Designing a minibinder against a SnoaL-like domain-containing protein

How does a small helical protein hold on to a surface crowded with acidic side chains, which are already well solvated by water? That is the problem at this site on a SnoaL-like domain-containing protein from a Gemmatimonadota bacterium, and the binder facing it has 91 residues. All structures and outcomes here come from a structural model, so they are plausible predictions that no measurement has confirmed.

Target sequence: MKYSFAFITLVVMAACSPANNGSATSTAMLTDREIVEALDAEMAEFTAGWAAGDPERLSDLYTEDAVRILHDVSEPIRGKDAIRAEWVARFASEEERSSEATINNVRLSYRVIGPDLVIVDGLYEIFDEEGDFGYRGFWSTVERIRDGVARIVFETAGEYKVE

Starting binder: GEDLRFESLEAFRAYFRARFRSFLFSVSSSSSSSSASELRRRLKLFKREFYRSLRRLQRNGIISPSEARKQFLRFSKRFRRLRERLRALES

The two are predicted to dock like this:
Amino acid sequence: MKYSFAFITLVVMAACSPANNGSATSTAMLTDREIVEALDAEMAEFTAGWAAGDPERLSDLYTEDAVRILHDVSEPIRGKDAIRAEWVARFASEEERSSEATINNVRLSYRVIGPDLVIVDGLYEIFDEEGDFGYRGFWSTVERIRDGVARIVFETAGEYKVE
Amino acid sequence: GEDLRFESLEAFRAYFRARFRSFLFSVSSSSSSSSASELRRRLKLFKREFYRSLRRLQRNGIISPSEARKQFLRFSKRFRRLRERLRALES
């Protein structure tokens, strides 16, 4: 992924357009295909790490200076090390959890907000192994995408009202 | 089914602990594959009642979202174990 100065100016103008405005000429501008592929790969790794109860796999999806703000944690979690520690604590409190529980992560939308930055919003749903619904929530992230790899810079998540 | 209401996590756990013991006794005392089908149907209803009651505890502010999540994940494992025992009766 190598870029040129002259095209960066054109990419900035195109990046102000709605999502899905792929650029065939920009090496500094992410295409929709590149964005979707990177985000899908990240979501697949999140799903696998969550299913395994693996704090290391999950924390690897965050940048060193990432921030998580969670509805059930009393203050922001700042930095990858603190994020890893929170995943460790969370899985320890769920030590008898079913390994067969599944998560359905759904990306609802994304919007390019910089040359390598995308804001994403979505939901998640947790089910037991028979597919019976457990709980549902929301998430939103700011993602940095470089060399085809998406990493979470900022995340907020919570649970929808139970109904 | 009748919707159950619990005023505390402790009352909820006591009720469902007794229900699990009773169900486990029913499974352990069964000797035929024909009774396993009925027990499997009853287990599905029992699980549905448990999950509904758990969501009500959370909705009513009696337990936190974190506590509800933990109980859901833990008990889905227990329901799986009961299903495995019932599957053994069907073979």
């Amino acid at each position: 992924m190598k870029y040129s100065f002259a095209f960066i100016t054109l990419v900035v103008m195109a990046a102000c357009s709605p999502a899905n405005n792929g650029s065939a000429t920009s090496t500094a501008m992410l295409t929709d295909r590149e964005i979707v592929e990177a985000l899908d790969a990240e979501m697949a790794e999140f799903t696998a790490g969550w299913a395994a109860g693996d704090p290391e796999r999950l924390s690897d999806l965050y940048t060193e200076d990432a921030v998580r703000i969670l509805h059930d944690v009393s203050e922001p979690i700042r930095g990858k090390d603190a994020i890893r520690a929170e995943w460790v604590a969370r899985f320890a409190s769920e030590e008898e959890r079913s390994s067969e529980a599944t998560i359905n992560n759904v990306r609802l939308s994304y919007r390019v907000i910089g040359p390598d930055l995308v804001i994403v919003d979505g939901l998640y749903e947790i089910f037991d192994e028979e597919g019976d619904f457990g709980y549902r929530g929301f998430w939103s992230t700011v993602e940095r995408i470089r060399d085809g790899v998406a990493r979470i810079v900022f995340e907020t998540a919570g649970e929808y009202k139970v109904e | 089914g009748e919707d159950l209401r619990f005023e505390s996590l402790e009352a909820f756990r006591a009720y469902f602990r007794a229900r699990f013991r009773s169900f486990l006794f029913s499974v352990s005392s069964s000797s035929s594959s024909s009774s396993a089908s009925e027990l499997r149907r009853r287990l599905k209803l029992f699980k549905r009642e448990f999950y509904r009651s758990l969501r009500r505890l959370q909705r009513n502010g009696i337990i936190s979202p974190s506590e509800a999540r933990k109980q859901f994940l833990r008990f889905s494992k227990r329901f799986r174990r009961l299903r495995e025992r019932l599957r053994a009766l069907e073979s």

Each candidate is made from the best design so far, called the reference, and compared with it. Residues belong to the binder unless identified as the target's.

Problem: What does S64T/K70F do to the starting design?

Solution: It is predicted to impair binding severely. In the reference, K70 on helix 3 rests against target S93, while S64, in a loop, has no lasting partner. The candidate cannot be placed reliably on the target. A phenyl ring may suit this polar spot poorly, but neither substitution is tested alone, and both are dropped.

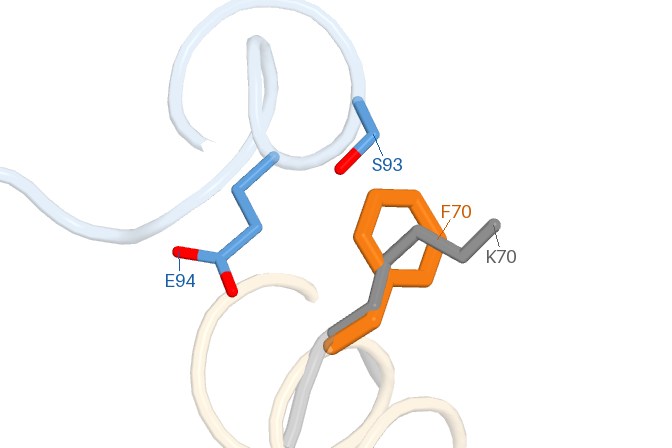
K70F near target S93 and E94, with the old side chain in gray, the new one in orange and target residues in blue. Dashes in these pictures mark polar contacts in a single prediction; only those that persist from model to model count as bonds in the text.

Problem: How does Y51Q/R74L fare?

Solution: The calculation strongly disfavors it, and the reference stays. Y51 on helix 2 hydrogen-bonds to target D128 and lies against target D132, whereas R74 on helix 3 only grazes target E96 and R97. No dependable binding arrangement emerges for the candidate. Losing the tyrosine is the likelier cause, since glutamine lacks its reach and flat surface.

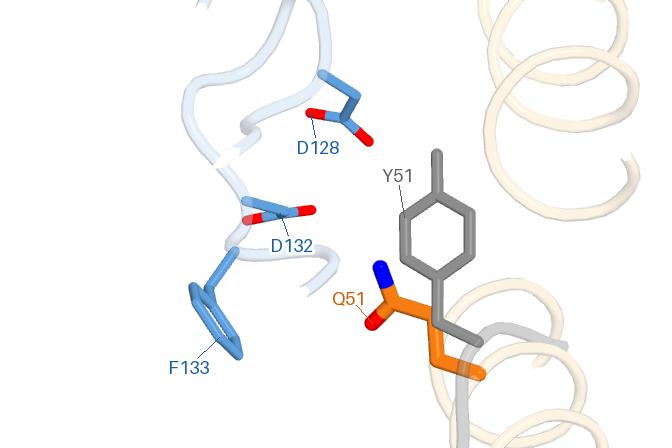
Y51Q beside target D128, D132 and F133.

Problem: What follows from F72V/K77Y, both on helix 3?

Solution: Predicted binding is greatly impaired, so neither is kept. F72 spreads across target F127, D128 and F133 through Y135, and K77 touches target R97 and S98. Valine is probably too small to cover the ring's patch, although the candidate's position is uncertain and the new tyrosine could also contribute.

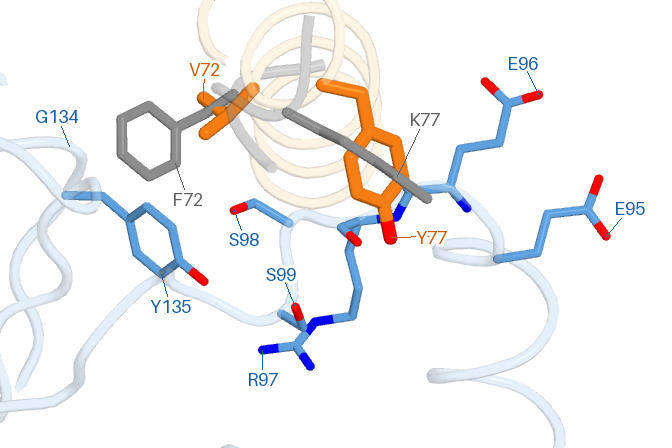
F72V/K77Y laid onto the reference's pose, with target E95 through S99, G134 and Y135.

Problem: How does the calculation judge K44L/L73K?

Solution: It is heavily disfavored and set aside. K44 on helix 2 has no steady partner in the reference, but L73 on helix 3 nestles against target W50, E94 and R97 and shares a backbone hydrogen bond with target S98. The candidate yields no trustworthy complex, perhaps because a charged lysine is costly to place in a partly nonpolar recess.

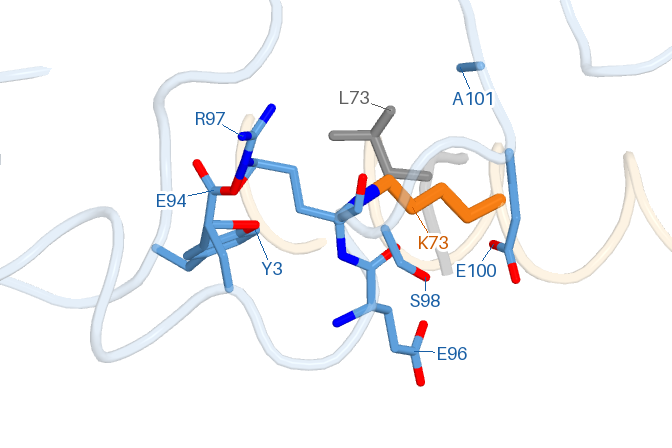
L73K among target E94, R97, S98 and A101.

Problem: What happens with R80T alone?

Solution: This substitution is predicted to impair binding sharply, and arginine stays. R80 extends from helix 3 to target E100 and E129; with threonine, the model finds no convincing placement for the binder. The two glutamates presumably call for a length and positive charge that threonine cannot supply.

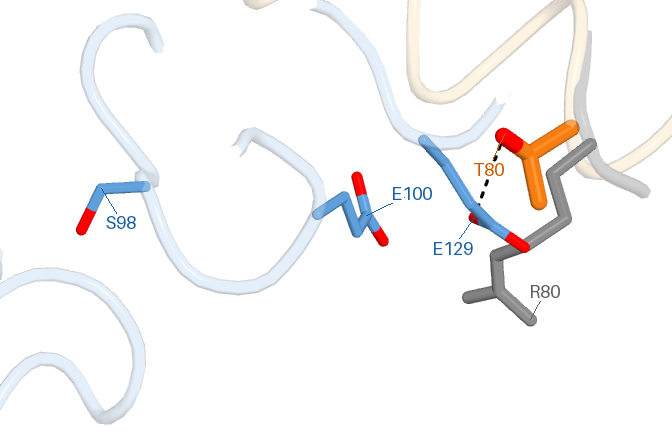
R80T with target S98, E100 and E129.

Problem: What is the effect of P65A/L73F on helix 3?

Solution: The pair is predicted to improve binding and gives a new reference. Position 65 brushes target H71 and E159 both before and after. F73 keeps leucine's contacts with target W50, E94 and R97 and adds target I126, though the backbone hydrogen bond is lost.

Nearby, S76 gains a hydrogen bond to target E129, and R74 and K77 engage target E96, the latter through a salt bridge. K77, R80 and R83 give up some packing. The larger nonpolar side chain may fill the recess better, which would also fit the result with lysine, but replacing proline could matter too.

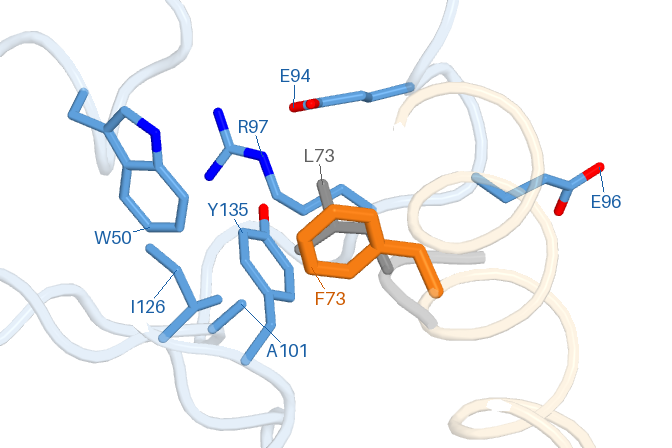
L73F surrounded by target W50, E94, R97, I126 and Y135.

Problem: How does A65T/R69E compare with this reference?

Solution: It is strongly disfavored by the calculation and is not kept. On helix 3, A65 only skims the target, while R69 forms salt bridges with target D72, E94 and E159 and leans on target Y135, despite the like charge of target R90 nearby. The candidate has no reliable docking position. Repulsion between glutamate and those acids is a likely explanation, though threonine's share is unknown.

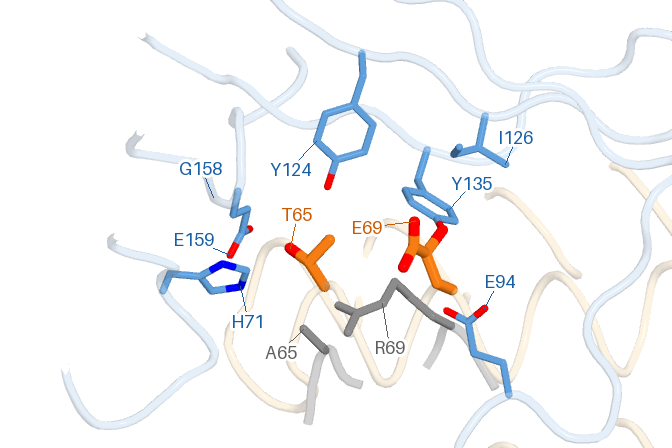
A65T/R69E near target H71, E94, Y135 and E159.

Problem: What does Q58F on helix 2 do?

Solution: The calculation favors it, and it is carried forward. Glutamine's hydrogen bond to target E159 gives way to a ring lying against target E159 and K161. K44 and R48 also gain salt bridges to target D132, and Y51 settles against target D128. The ring probably exploits the hydrocarbon stems of the charged side chains, and here the credit belongs to a single substitution.

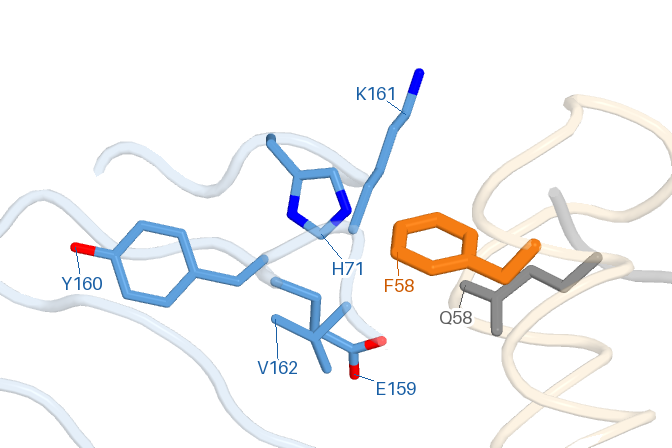
Q58F alongside target H71 and E159 through V162.

Problem: What comes of L45R/R59A, also on helix 2?

Solution: Binding is predicted to improve, making this the reference. Position 45 has no persistent target contact with either side chain. A59 still touches target K161 but lacks arginine's salt bridge to target E163, and K44 loses its bridge to target D132. These contacts do not explain the gain.

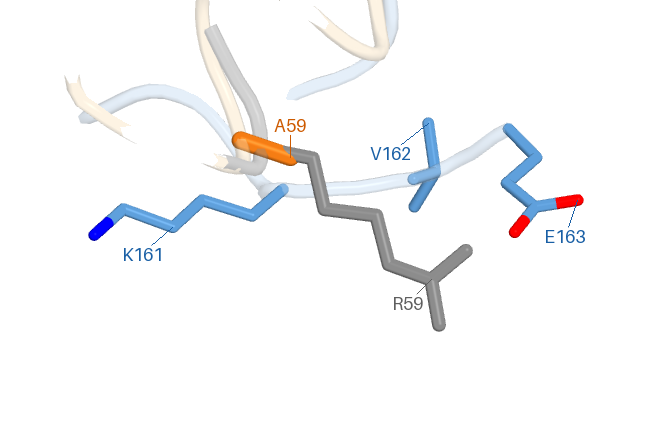
R59A next to target K161, V162 and E163.

Problem: How does the design respond to E38R/S76A?

Solution: The candidate is favored by the calculation, and both substitutions are kept. Position 38 on helix 2 stays out of steady contact. On helix 3, A76 gives up serine's hydrogen bond to target E129 and only grazes target E100 and D128. K44 regains its bridge to target D132, K47 presses against target D128, and F73 trades target I126 for target A101. Added positive charge may help attract the acidic target from a distance, but the two effects cannot be separated.

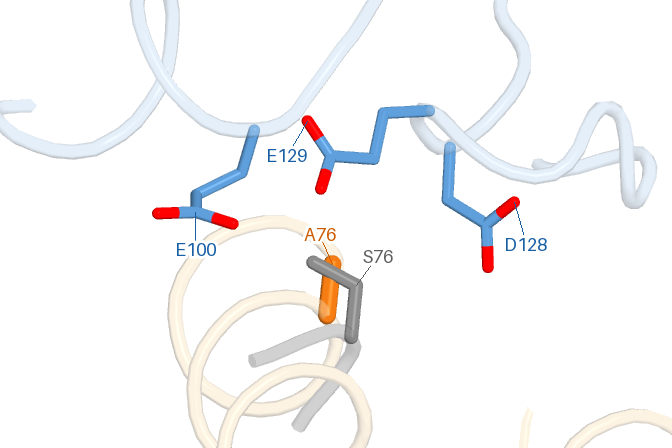
S76A facing target E100, D128 and E129.

Problem: Where does S30T/E49A leave the design?

Solution: Predicted binding is essentially unchanged, so the reference stands. Neither position 30, in a loop, nor position 49, on helix 2, holds on to the target before or after. F72 picks up a contact with target I126 without evident benefit.

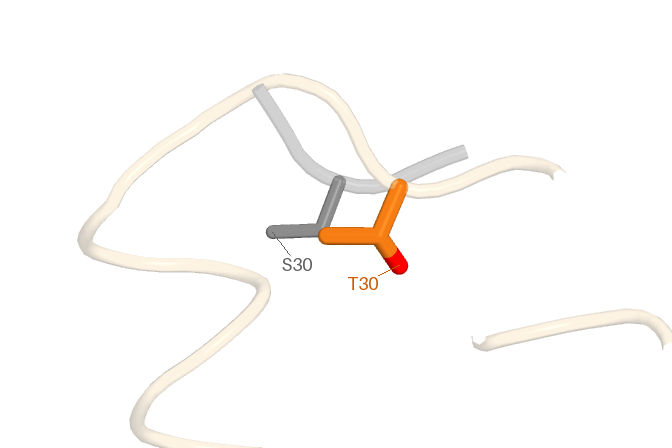
S30T, with no target residue close enough to be drawn.

Problem: What about A68L/L82V on helix 3?

Solution: The calculation is indifferent, and the pair is not adopted. L68 reaches target Y135, which alanine does not, while position 82 remains uninvolved. F58, F72 and F73 gain contacts as R55, R69 and K77 lose some, so the changes may offset one another.

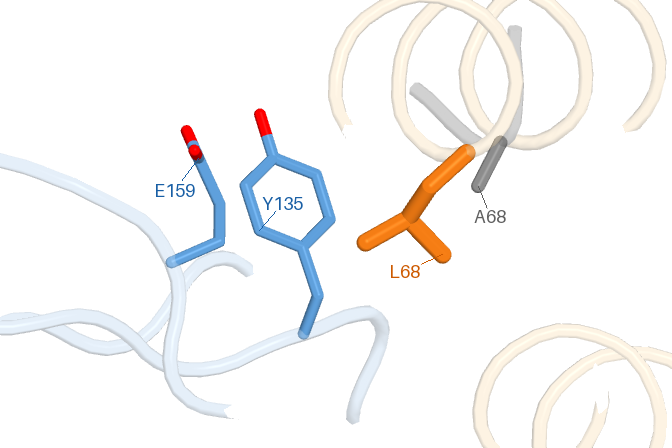
A68L near target Y135 and E159.

Problem: How does A18R/F20L on helix 1 compare?

Solution: It is neither favored nor disfavored, and the reference remains. Neither position engages the target in either design, although F72 again gains target I126. Extra positive charge is apparently not useful everywhere.

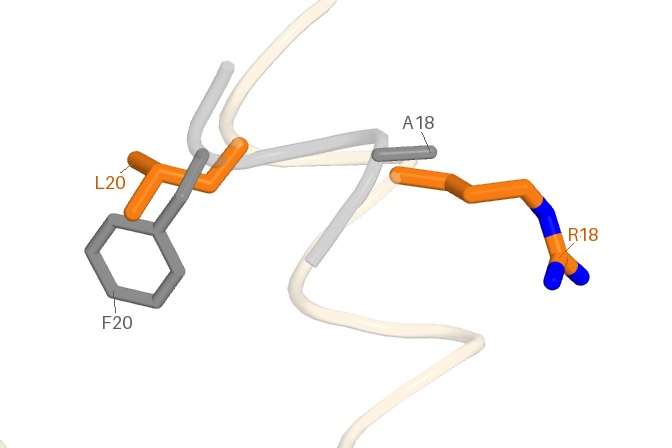
A18R/F20L, with no target residue within drawing distance.

Problem: What is predicted for S33A on helix 2?

Solution: Binding is expected to stay about the same, so serine is retained. Neither side chain has a lasting partner on the target, which probably leaves the hydroxyl little to contribute.

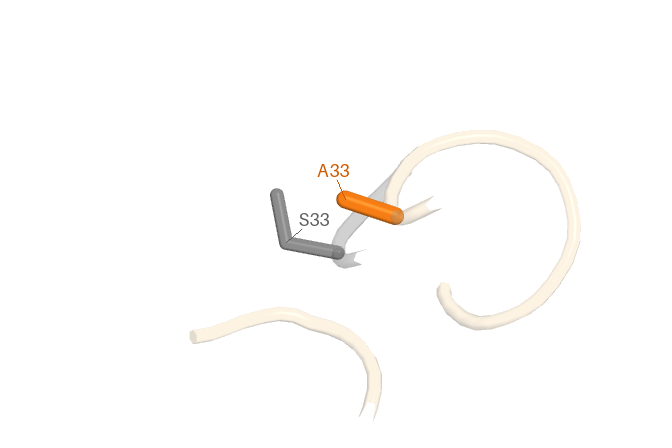
S33A, with no target residue near enough to show.

Problem: What results from F25A/R78K?

Solution: The calculation puts it about level with the reference, which is kept. Positions 25, on helix 1, and 78, on helix 3, make no steady target contact either way. Elsewhere, S66 gains a hydrogen bond to target E95, R69 switches a salt bridge from target E94 to target E95, and F72 loses touch with target F127.

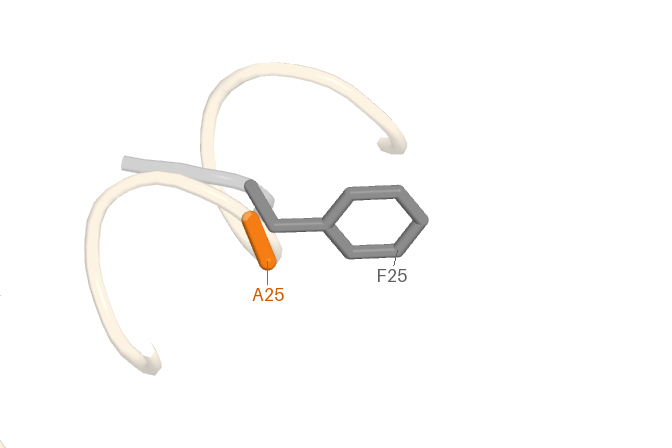
F25A, with no target residue close enough to appear.

Problem: How does A65H/F72N fare?

Solution: It is predicted to impair binding greatly and is discarded. In the reference, A65 touches target H71, and F72 covers target F127, D128, G134 and Y135. The candidate's placement is unresolved. Asparagine, like valine, probably cannot replace the broad ring, though histidine might also crowd position 65.

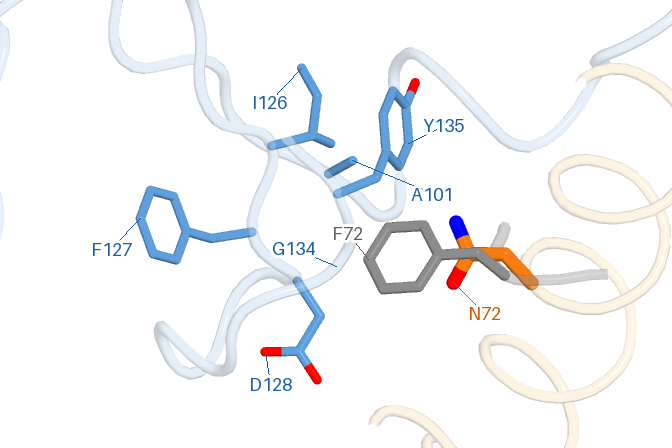
F72N laid onto the reference's pose, with target I126, F127, D128, G134 and Y135.

The best design overall carries E38R/L45R/Q58F/R59A/P65A/L73F/S76A. The calculation strongly favors it over the start and models its interface with confidence.

Final binder: GEDLRFESLEAFRAYFRARFRSFLFSVSSSSSSSSASRLRRRLKRFKREFYRSLRRLFANGIISASEARKQFFRFAKRFRRLRERLRALES

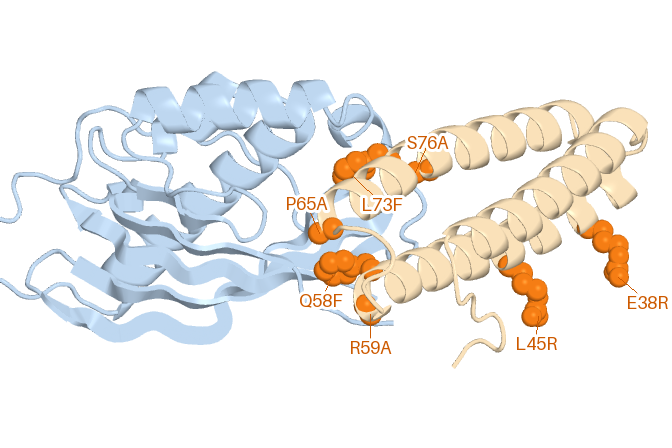
The final complex, with the target in pale blue, the binder in pale orange and side chains that differ from the start as orange spheres.

What, then, does this target want? The predictions favor long, positive side chains along binder helices 2 and 3. R69 meets target D72, E94 and E159; R80 and R83 share target E100, E129 and E130 between them; and K44, K47 and R48 converge on target D132. Among these charges, the predictions favor aromatic rings: Y51 hydrogen-bonded to target D128, F58 against target E159 and K161, F72 across target F127 and Y135, and F73 beside target R97 and A101. Alanine suffices at 59, 65 and 76.

The evidence is cleanest for F58 and R80, whose positions are tested alone, and it argues against trading R80 for a short, neutral residue. Paired substitutions also suggest avoiding an acid at 69, lysine at 73, phenylalanine at 70, and loss of the ring at 51 or 72. Candidates changed only at positions outside the interface leave predicted binding much as it is.